Interviewer: The target is soluble cytochrome b562 from Kangiella: MNLLSKSLLAFIVTLSGTVYASEVRHYKGQDVNTVDEAIAVLKEYNPKLQALLESGELKPQDMGKIHEMTYSMENALKILEGSLKITQRNLEELHLSSERMETEKAKIYGKLYLDDAAFYTDKK

The starting minibinder is: SKEEEERRKKNREEALKLLDEYMIKVATKPDSEVKKLKEIIEGYTGKKVEPTSKGVVRALKDIAINIAYAGDKVTEKDVKFLEAVERALNQ

In silico complex, binder last:
């Protein structure tokens, strides 16, 4: 724990030298902060997109609706990209621990990977 | 600037490293031992957390995604959160 505390202190000192002003972000689209929210956004918007595409005409107003929806869908995909990166790292650590015969690490990373992967495999 | 962008990237990588360590530690805890962590996370995100080790790990993962992959810079609020989690894990 002392090593972790030293890492956090070094992190704070670095931050003090580089981050001094709060920045207000203005992102278009729906705010998406969790993997569950990202999935919910896609589940909401995908049928709306499908209906517009199936209407056949795609009038300028329809193209405007699609344009606006894609901001929210992009926000959701950015969260899912980050989630996949963490999932891949946990799987890599499981692979390495199994190769090295590190049983306790393999149990932990295996559990973390399975919890991550459930978002993809348990979808209905 | 390039210097500021590299500094922000380094800070995000350090935050991710800490959060990965926290997720690993929480994954080994029984559900009865995560109440304090659950409360800290709920105060930081404003979102409810399932009162289990699995729920806390999932919440820490969402935070790691937001800070390290979806975010631009690590904020003072983020640092204070990481300090609070660190203190709770040391008890």
């Amino acid at each position: 724990m002392n090593l972790l505390s030293k890492s956090l202190l070094a992190f704070i000192v670095t931050l003090s030298g580089t981050v001094y002003a709060s920045e207000v972000r203005h992102y278009k689209g729906q705010d998406v902060n969790t993997v569950d929210e990202a999935i919910a956004v896609l589940k909401e918007y995908n049928p709306k997109l499908q209906a517009l595409l199936e209407s056949g005409e795609l009038k300028p107003q329809d193209m405007g609706k699609i344009h606006e929806m894609t901001y929210s869908m992009e926000n959701a995909l950015k969260i899912l990209e980050g989630s996949l990166k963490i999932t891949q790292r946990n799987l890599e650590e499981l692979h390495l621990s199994s190769e090295r015969m590190e049983t306790e690490k393999a149990k932990i990373y295996g559990k973390l990977y399975l919890d991550d992967a459930a978002f993809y495999t348990d979808k209905k | 600037s390039k210097e500021e962008e590299e500094r922000r990237k380094k800070n995000r990588e350090e935050a991710l490293k800490l959060l990965d360590e926290y997720m690993i530690k929480v994954a080994t805890k029984p559900d009865s031992e995560v109440k304090k962590l659950k409360e800290i996370i709920e105060g930081y995100t404003g979102k409810k957390v399932e009162p289990t080790s699995k729920g806390v790990v999932r919440a820490l993962k969402d935070i790691a995604i937001n800070i390290a992959y979806a975010g631009d810079k690590v904020t003072e609020k983020d640092v204070k959160f990481l300090e609070a989690v660190e203190r709770a894990l040391n008890q």

All structures and binding effects discussed here are predictions, not measurements.

What's the likely effect of changing the binder's Y to R at position 22 and D to A at position 72?

Designer: Likely a large loss in binding, so the starting design remains the parent. Binder Y22, in helix 1, has no steady target contact, and loop residue D72 only grazes target R25. The mutant cannot be placed reliably on the target, and those sparse contacts don't explain why.

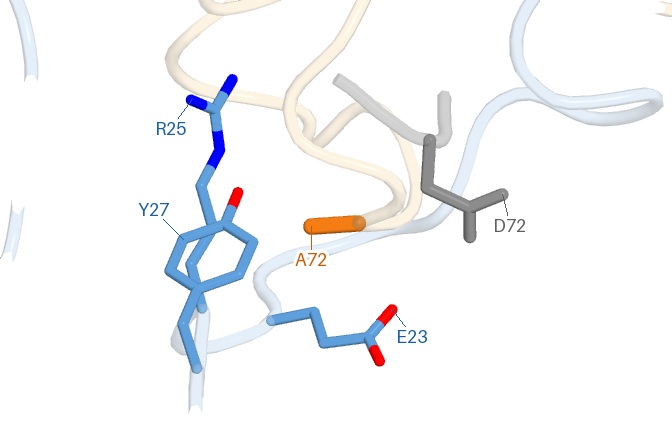
D to A at position 72, with the old side chain gray, the new one orange, and target E23, R25 and Y27 blue. The close-ups each come from a single predicted structure, whose polar contacts are dashed; some don't hold up in repeat predictions, and the text doesn't count them.

Interviewer: How would you characterise I to R at position 24 with A to W at position 70?

Designer: Favourable: predicted binding improves, and this becomes the parent. In binder helix 1, R24 lies against target I108 and Y109, as isoleucine does. In helix 3, W70 keeps alanine's contact with target K78 and also reaches I79. Covering more hydrophobic surface may help, but the binder shifts and neither change is isolated.

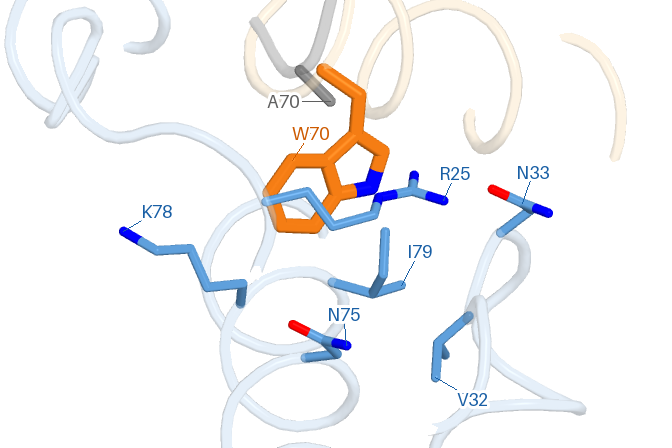
A to W at position 70 near target K78 and I79, with the old binder laid onto the new pose.

Interviewer: True or false: R to W at position 24 would outperform this parent.

Designer: False, it is predicted to underperform. Tryptophan still meets target I108 and Y109, but binder K17, D20 and A27 lose their contacts with target L8, F11 and K111. The rigid ring may displace helix 1 where flexible arginine can adapt.

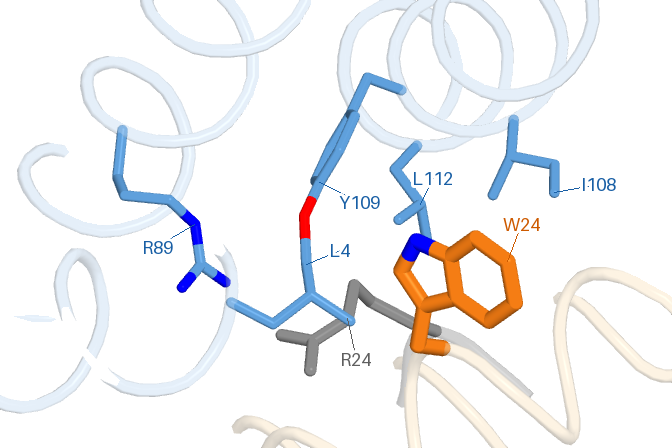
R to W at position 24, with target I108, Y109 and L112.

Interviewer: Is it correct that D to G at position 20 with R to A at position 24 beats the parent?

Designer: No, predicted binding is on par, and the parent stays. Glycine gives up a salt bridge to target R89 and packing against L8 and F11, while alanine touches only target Y109. New contacts may compensate, including binder L16 against target R89 and a salt bridge from binder K54 to target D115.

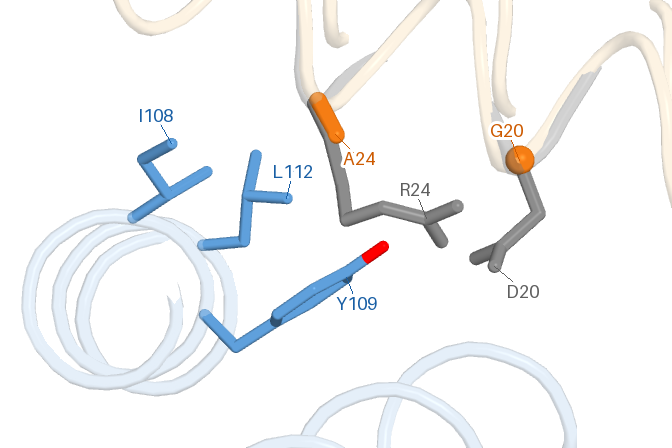
D to G at position 20 and R to A at position 24, with target I108, Y109 and L112 and the old binder overlaid on the new pose.

Interviewer: What's the likely effect of D to P at position 62?

Designer: Likely a loss in binding. D62, in binder helix 3, rests against target T34 and hydrogen bonds to the backbone of V35. Proline only brushes target N33, and the binder sits differently. Its side chain cannot make that bond and may also distort the helix.

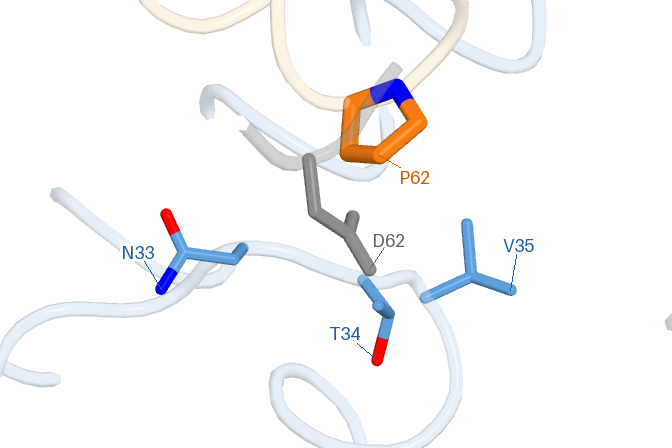
D to P at position 62, with target N33, T34 and V35.

Interviewer: Characterise D to F at position 62 with Y to D at position 69.

Designer: Strongly unfavourable: predicted binding suffers, with no dependable bound arrangement. Phenylalanine cannot supply the hydrogen bond to target V35, and helix 3 also loses the tyrosine ring that lies against target T18, K78 and G82. Either loss could be responsible.

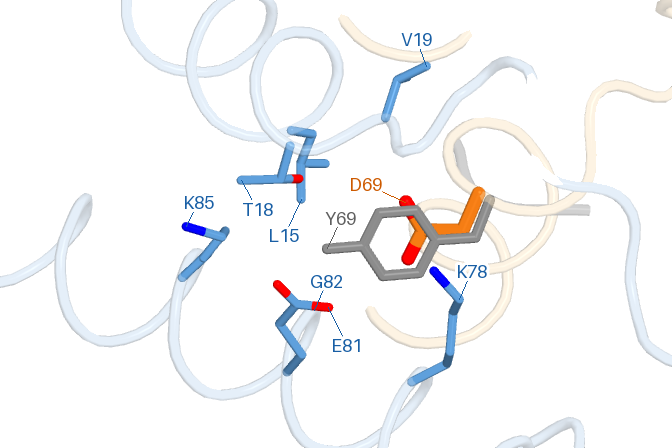
Y to D at position 69 near target T18, K78 and G82, with the mutant laid onto the parent's pose.

Interviewer: True or false: E to D at position 13 with D to L at position 62 would outperform the parent.

Designer: False, it is expected to fall far short. In binder helix 1, the shorter D13 loses glutamate's contact with target I12. Leucine still touches target T34 but has no bond to V35, which suggests that filling the space is not enough.

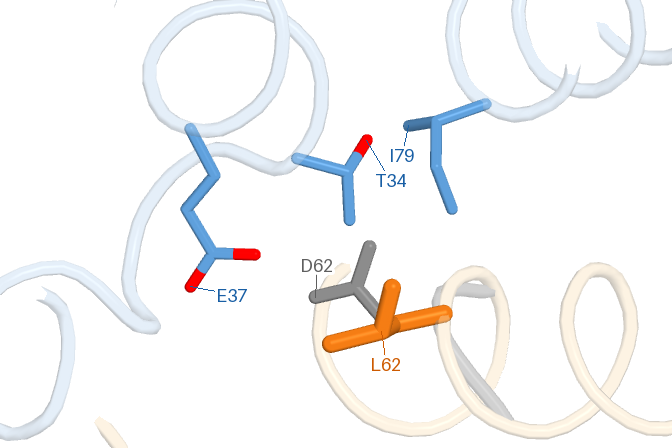
D to L at position 62 near target T34, E37 and I79, with the old binder overlaid on the new pose.

Interviewer: Is it correct that K to N at position 54 with D to T at position 62 outperforms the parent?

Designer: No, modelled binding is far weaker. In binder helix 3, N54 trades contact with target D115 for a hydrogen bond to K111. Threonine touches target N33 instead of T34 and V35, so polarity alone may not suffice at position 62.

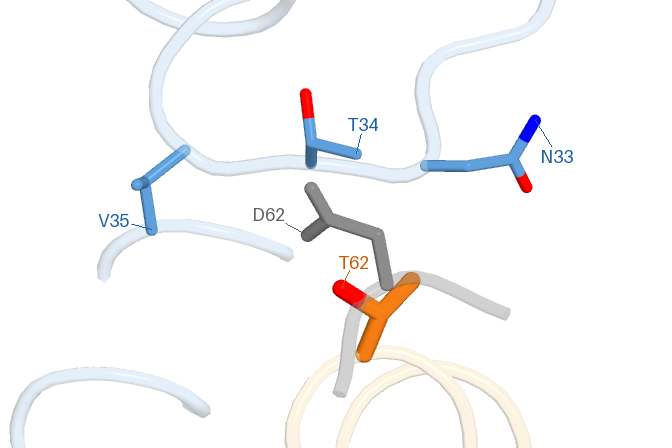
D to T at position 62, with target N33, T34 and V35.

Interviewer: What's the likely effect of D to S at position 62 with N to D at position 66?

Designer: Likely a loss in binding. Serine bonds to the backbone of target N33 rather than V35. One helical turn along, binder D66 gives up asparagine's bond to target N33 for a salt bridge with R25. The binder shifts, and the new pairings apparently don't repay the old.

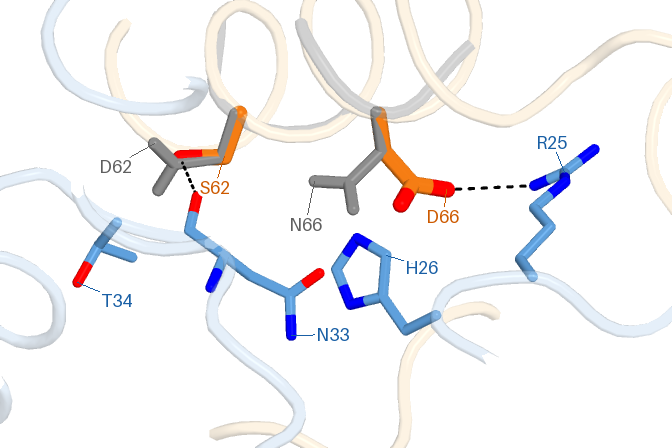
D to S at position 62 and N to D at position 66 near target R25, N33 and T34, with the old binder overlaid on the new pose.

Interviewer: Characterise R to K at position 58 with D to R at position 62.

Designer: Very unfavourable: computed binding drops sharply, and no reliable complex emerges. Binder R58, in helix 3, has no lasting target contact, and lysine keeps its charge. That points towards position 62, where a long cation replaces a short hydrogen bond acceptor, though the changes aren't separated.

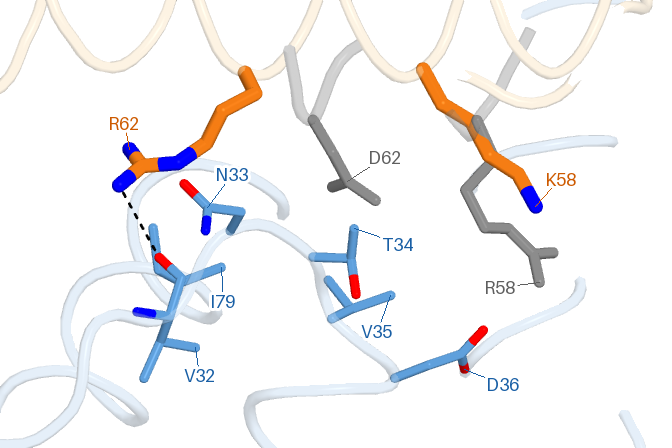
R to K at position 58 and D to R at position 62, with target N33, T34 and V35.

Interviewer: True or false: W to I at position 70 would outperform the parent.

Designer: True, it is predicted to bind better, and it becomes the parent. Isoleucine touches the same target residues, K78 and I79, with less bulk. The binder resettles, gaining contacts from its L16, R24 and K61 to target R89, Y109 and D116, while losing some with target L8, F11 and I12. A compact hydrophobic side chain may allow a better overall fit.

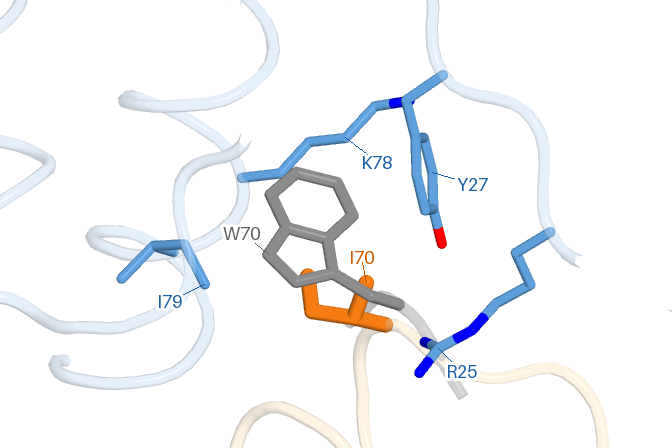
W to I at position 70 near target K78 and I79, with the old binder overlaid on the new pose.

Interviewer: Is it correct that D to R at position 62 with L to E at position 82 beats this parent?

Designer: No, it is predicted to do far worse, with no trustworthy placement on the target. Arginine again replaces the group that bonds to target V35. Binder L82, in helix 4, makes no consistent target contact in the parent, so any harm from glutamate might come through the binder's own fold.

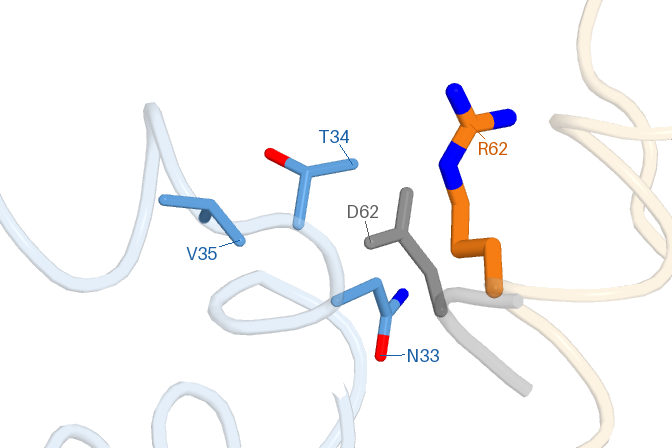
D to R at position 62, with target N33, T34 and V35.

Interviewer: What's the likely effect of D to N at position 62?

Designer: Likely no real change, so the parent keeps aspartate. Asparagine preserves both the packing against target T34 and the bond to the V35 backbone. Since it is neutral but similar in shape, a well-placed acceptor oxygen appears to matter more than negative charge.

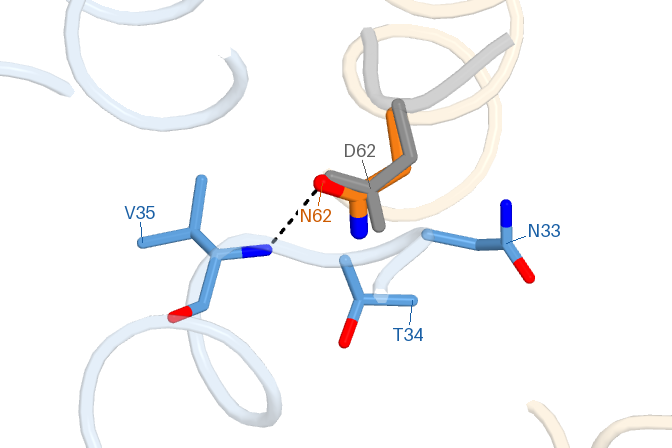
D to N at position 62, with target N33, T34 and V35.

Interviewer: Characterise G to M at position 71 with V to L at position 74.

Designer: Unfavourable: predicted binding suffers. Both sit in a binder loop. Methionine only grazes target R25, and leucine swaps a faint contact with target I12 for one with L15. Binder L16 also leaves target R89. The loop may need glycine's flexibility, but the contacts give no clear cause.

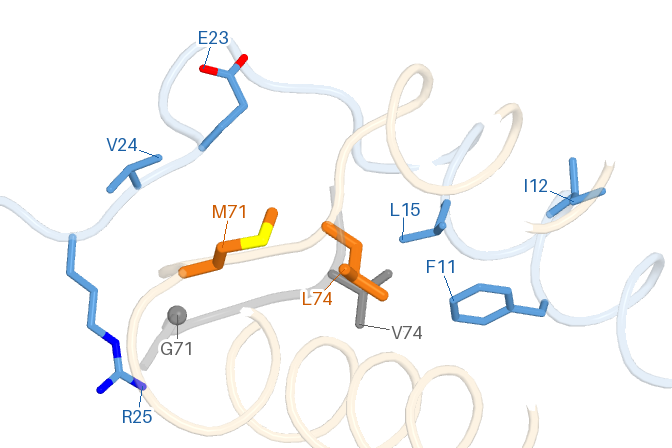
G to M at position 71 and V to L at position 74, with target I12, L15 and R25.

Interviewer: True or false: L to Y at position 16 with I to V at position 70 would outperform the parent.

Designer: True, modelled binding improves, and both changes pass to the new parent. In binder helix 1, Y16 keeps the contact with target R89 and adds I86, while valine still covers target K78 and I79. Binder E13 takes over the salt bridge to target R89 from binder D20, which now hydrogen bonds to target Y109. That broader network may explain the gain, though neither change earns the credit alone.

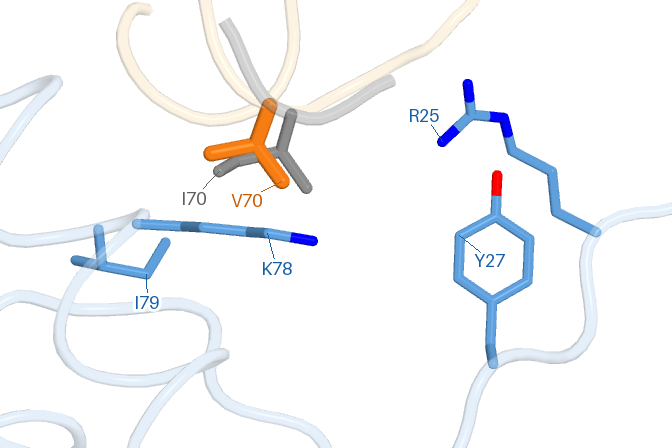
I to V at position 70, with target K78 and I79.

Interviewer: Is it correct that D to L at position 62 with V to N at position 70 outperforms this parent?

Designer: No, expected binding is much poorer. Leucine touches target N33 and loses T34 and V35, while binder K47 loses its salt bridge to target E37. Asparagine bonds to the backbone of target K78 but leaves I79. Plausibly, both a polar site and a hydrophobic site now have unsuitable partners.

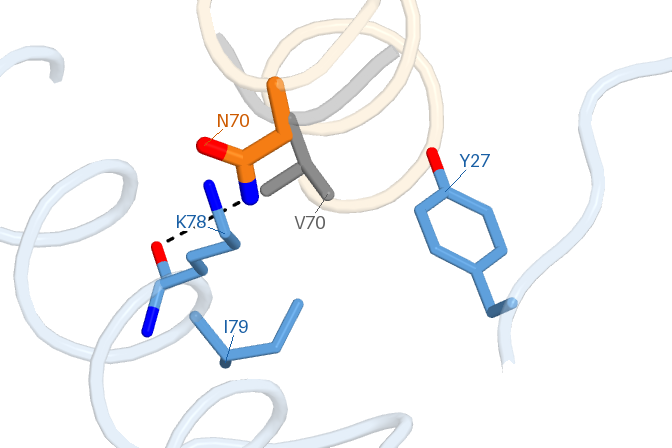
V to N at position 70, with target Y27, K78 and I79.

Interviewer: What's the likely effect of K to N at position 47 with K to R at position 61?

Designer: Likely no real change, and the parent stays. In a binder loop, N47 only skims target T34 and E37, losing the salt bridge. In binder helix 3, R61 keeps lysine's contacts with target S83, I86 and D116 and adds hydrogen bonds to T87 and the S83 backbone. The effects may cancel, or both may be small.

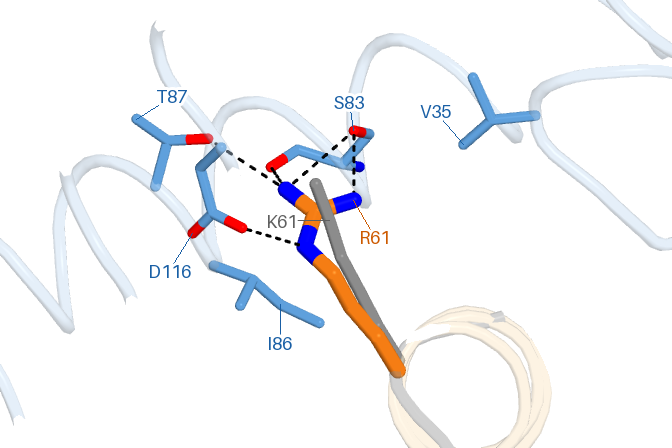
K to R at position 61, with target S83, I86, T87 and D116.

Interviewer: Characterise R to T at position 24 with K to Y at position 54.

Designer: Unfavourable: computed binding weakens. Threonine still meets target I108 and Y109 but lacks arginine's hydrogen bond to Y109. Tyrosine lies against target L112 and D115 in place of lysine's salt bridge. Binder R58 picks up a bridge to target D115, apparently without making up the difference.

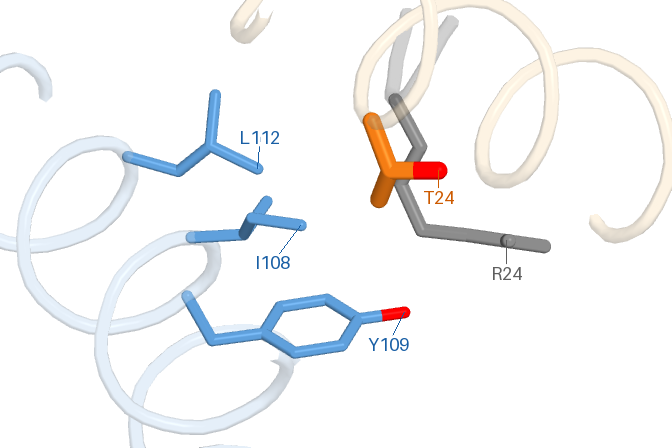
R to T at position 24, with target I108, Y109 and L112.

Interviewer: True or false: E to K at position 13 with Y to L at position 16 would outperform the parent.

Designer: False, it is predicted to underperform. Lysine loses the salt bridge to target R89 and may be repelled by it, while leucine no longer reaches target I86. Binder D20 returns from target Y109 to R89. This fits a role for that network without separating the two changes.

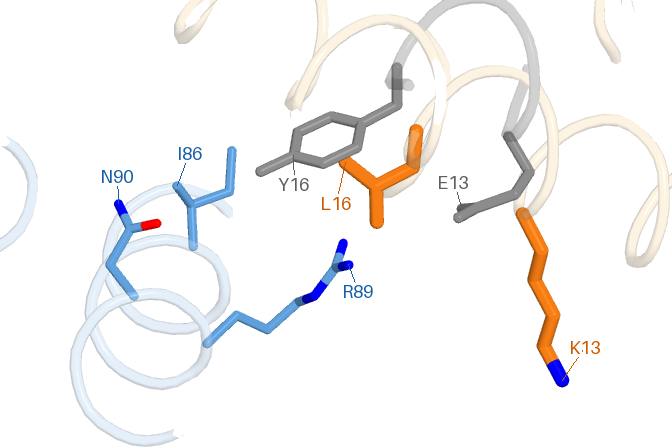
E to K at position 13 and Y to L at position 16, with target I86, R89 and N90.

Interviewer: Which design ranks best overall?

Designer: The current parent, which is predicted to bind far better than the start, with a confidently modelled interface. It carries L to Y at position 16, I to R at position 24 and A to V at position 70.

Its sequence is: SKEEEERRKKNREEAYKLLDEYMRKVATKPDSEVKKLKEIIEGYTGKKVEPTSKGVVRALKDIAINIAYVGDKVTEKDVKFLEAVERALNQ

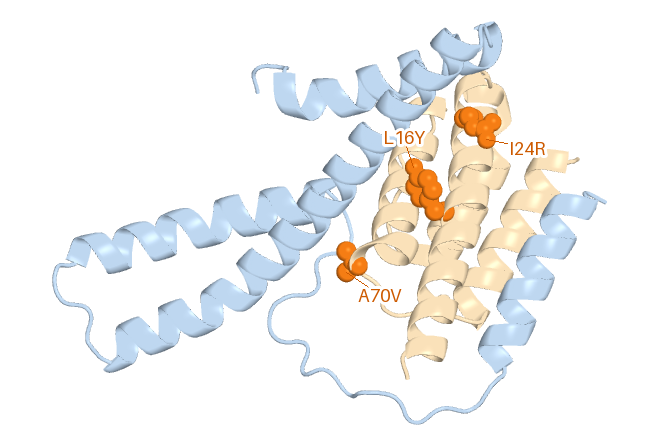
The whole final complex, with the target pale blue, the binder pale orange and side chains that differ from the start as orange spheres.

Interviewer: What does this target want from a binder?

Designer: The predictions favour aspartate or asparagine at binder position 62, accepting a hydrogen bond from the backbone of target V35. Every mutant with another residue there ranks lower, though most carry a second change. Along the same helix, they favour a compact hydrophobic residue, valine or isoleucine, at position 70 against target K78 and I79, and lysine or arginine at position 61 facing target D116. Binder I65 and Y69 cover the surface around target G82 and I86.

On helix 1, the favoured combination is E13 and Y16 at target R89, with D20 and R24 bonding to target Y109, although the evidence comes mostly from paired changes.

The predictions argue against proline, hydrophobic residues or arginine at position 62, and against tryptophan's bulk at position 24. At position 70, tryptophan trails isoleucine. Charged replacements at binder positions 22, 69 and 82 also deserve caution, since each appears in a pair of changes that leaves no reliable predicted complex.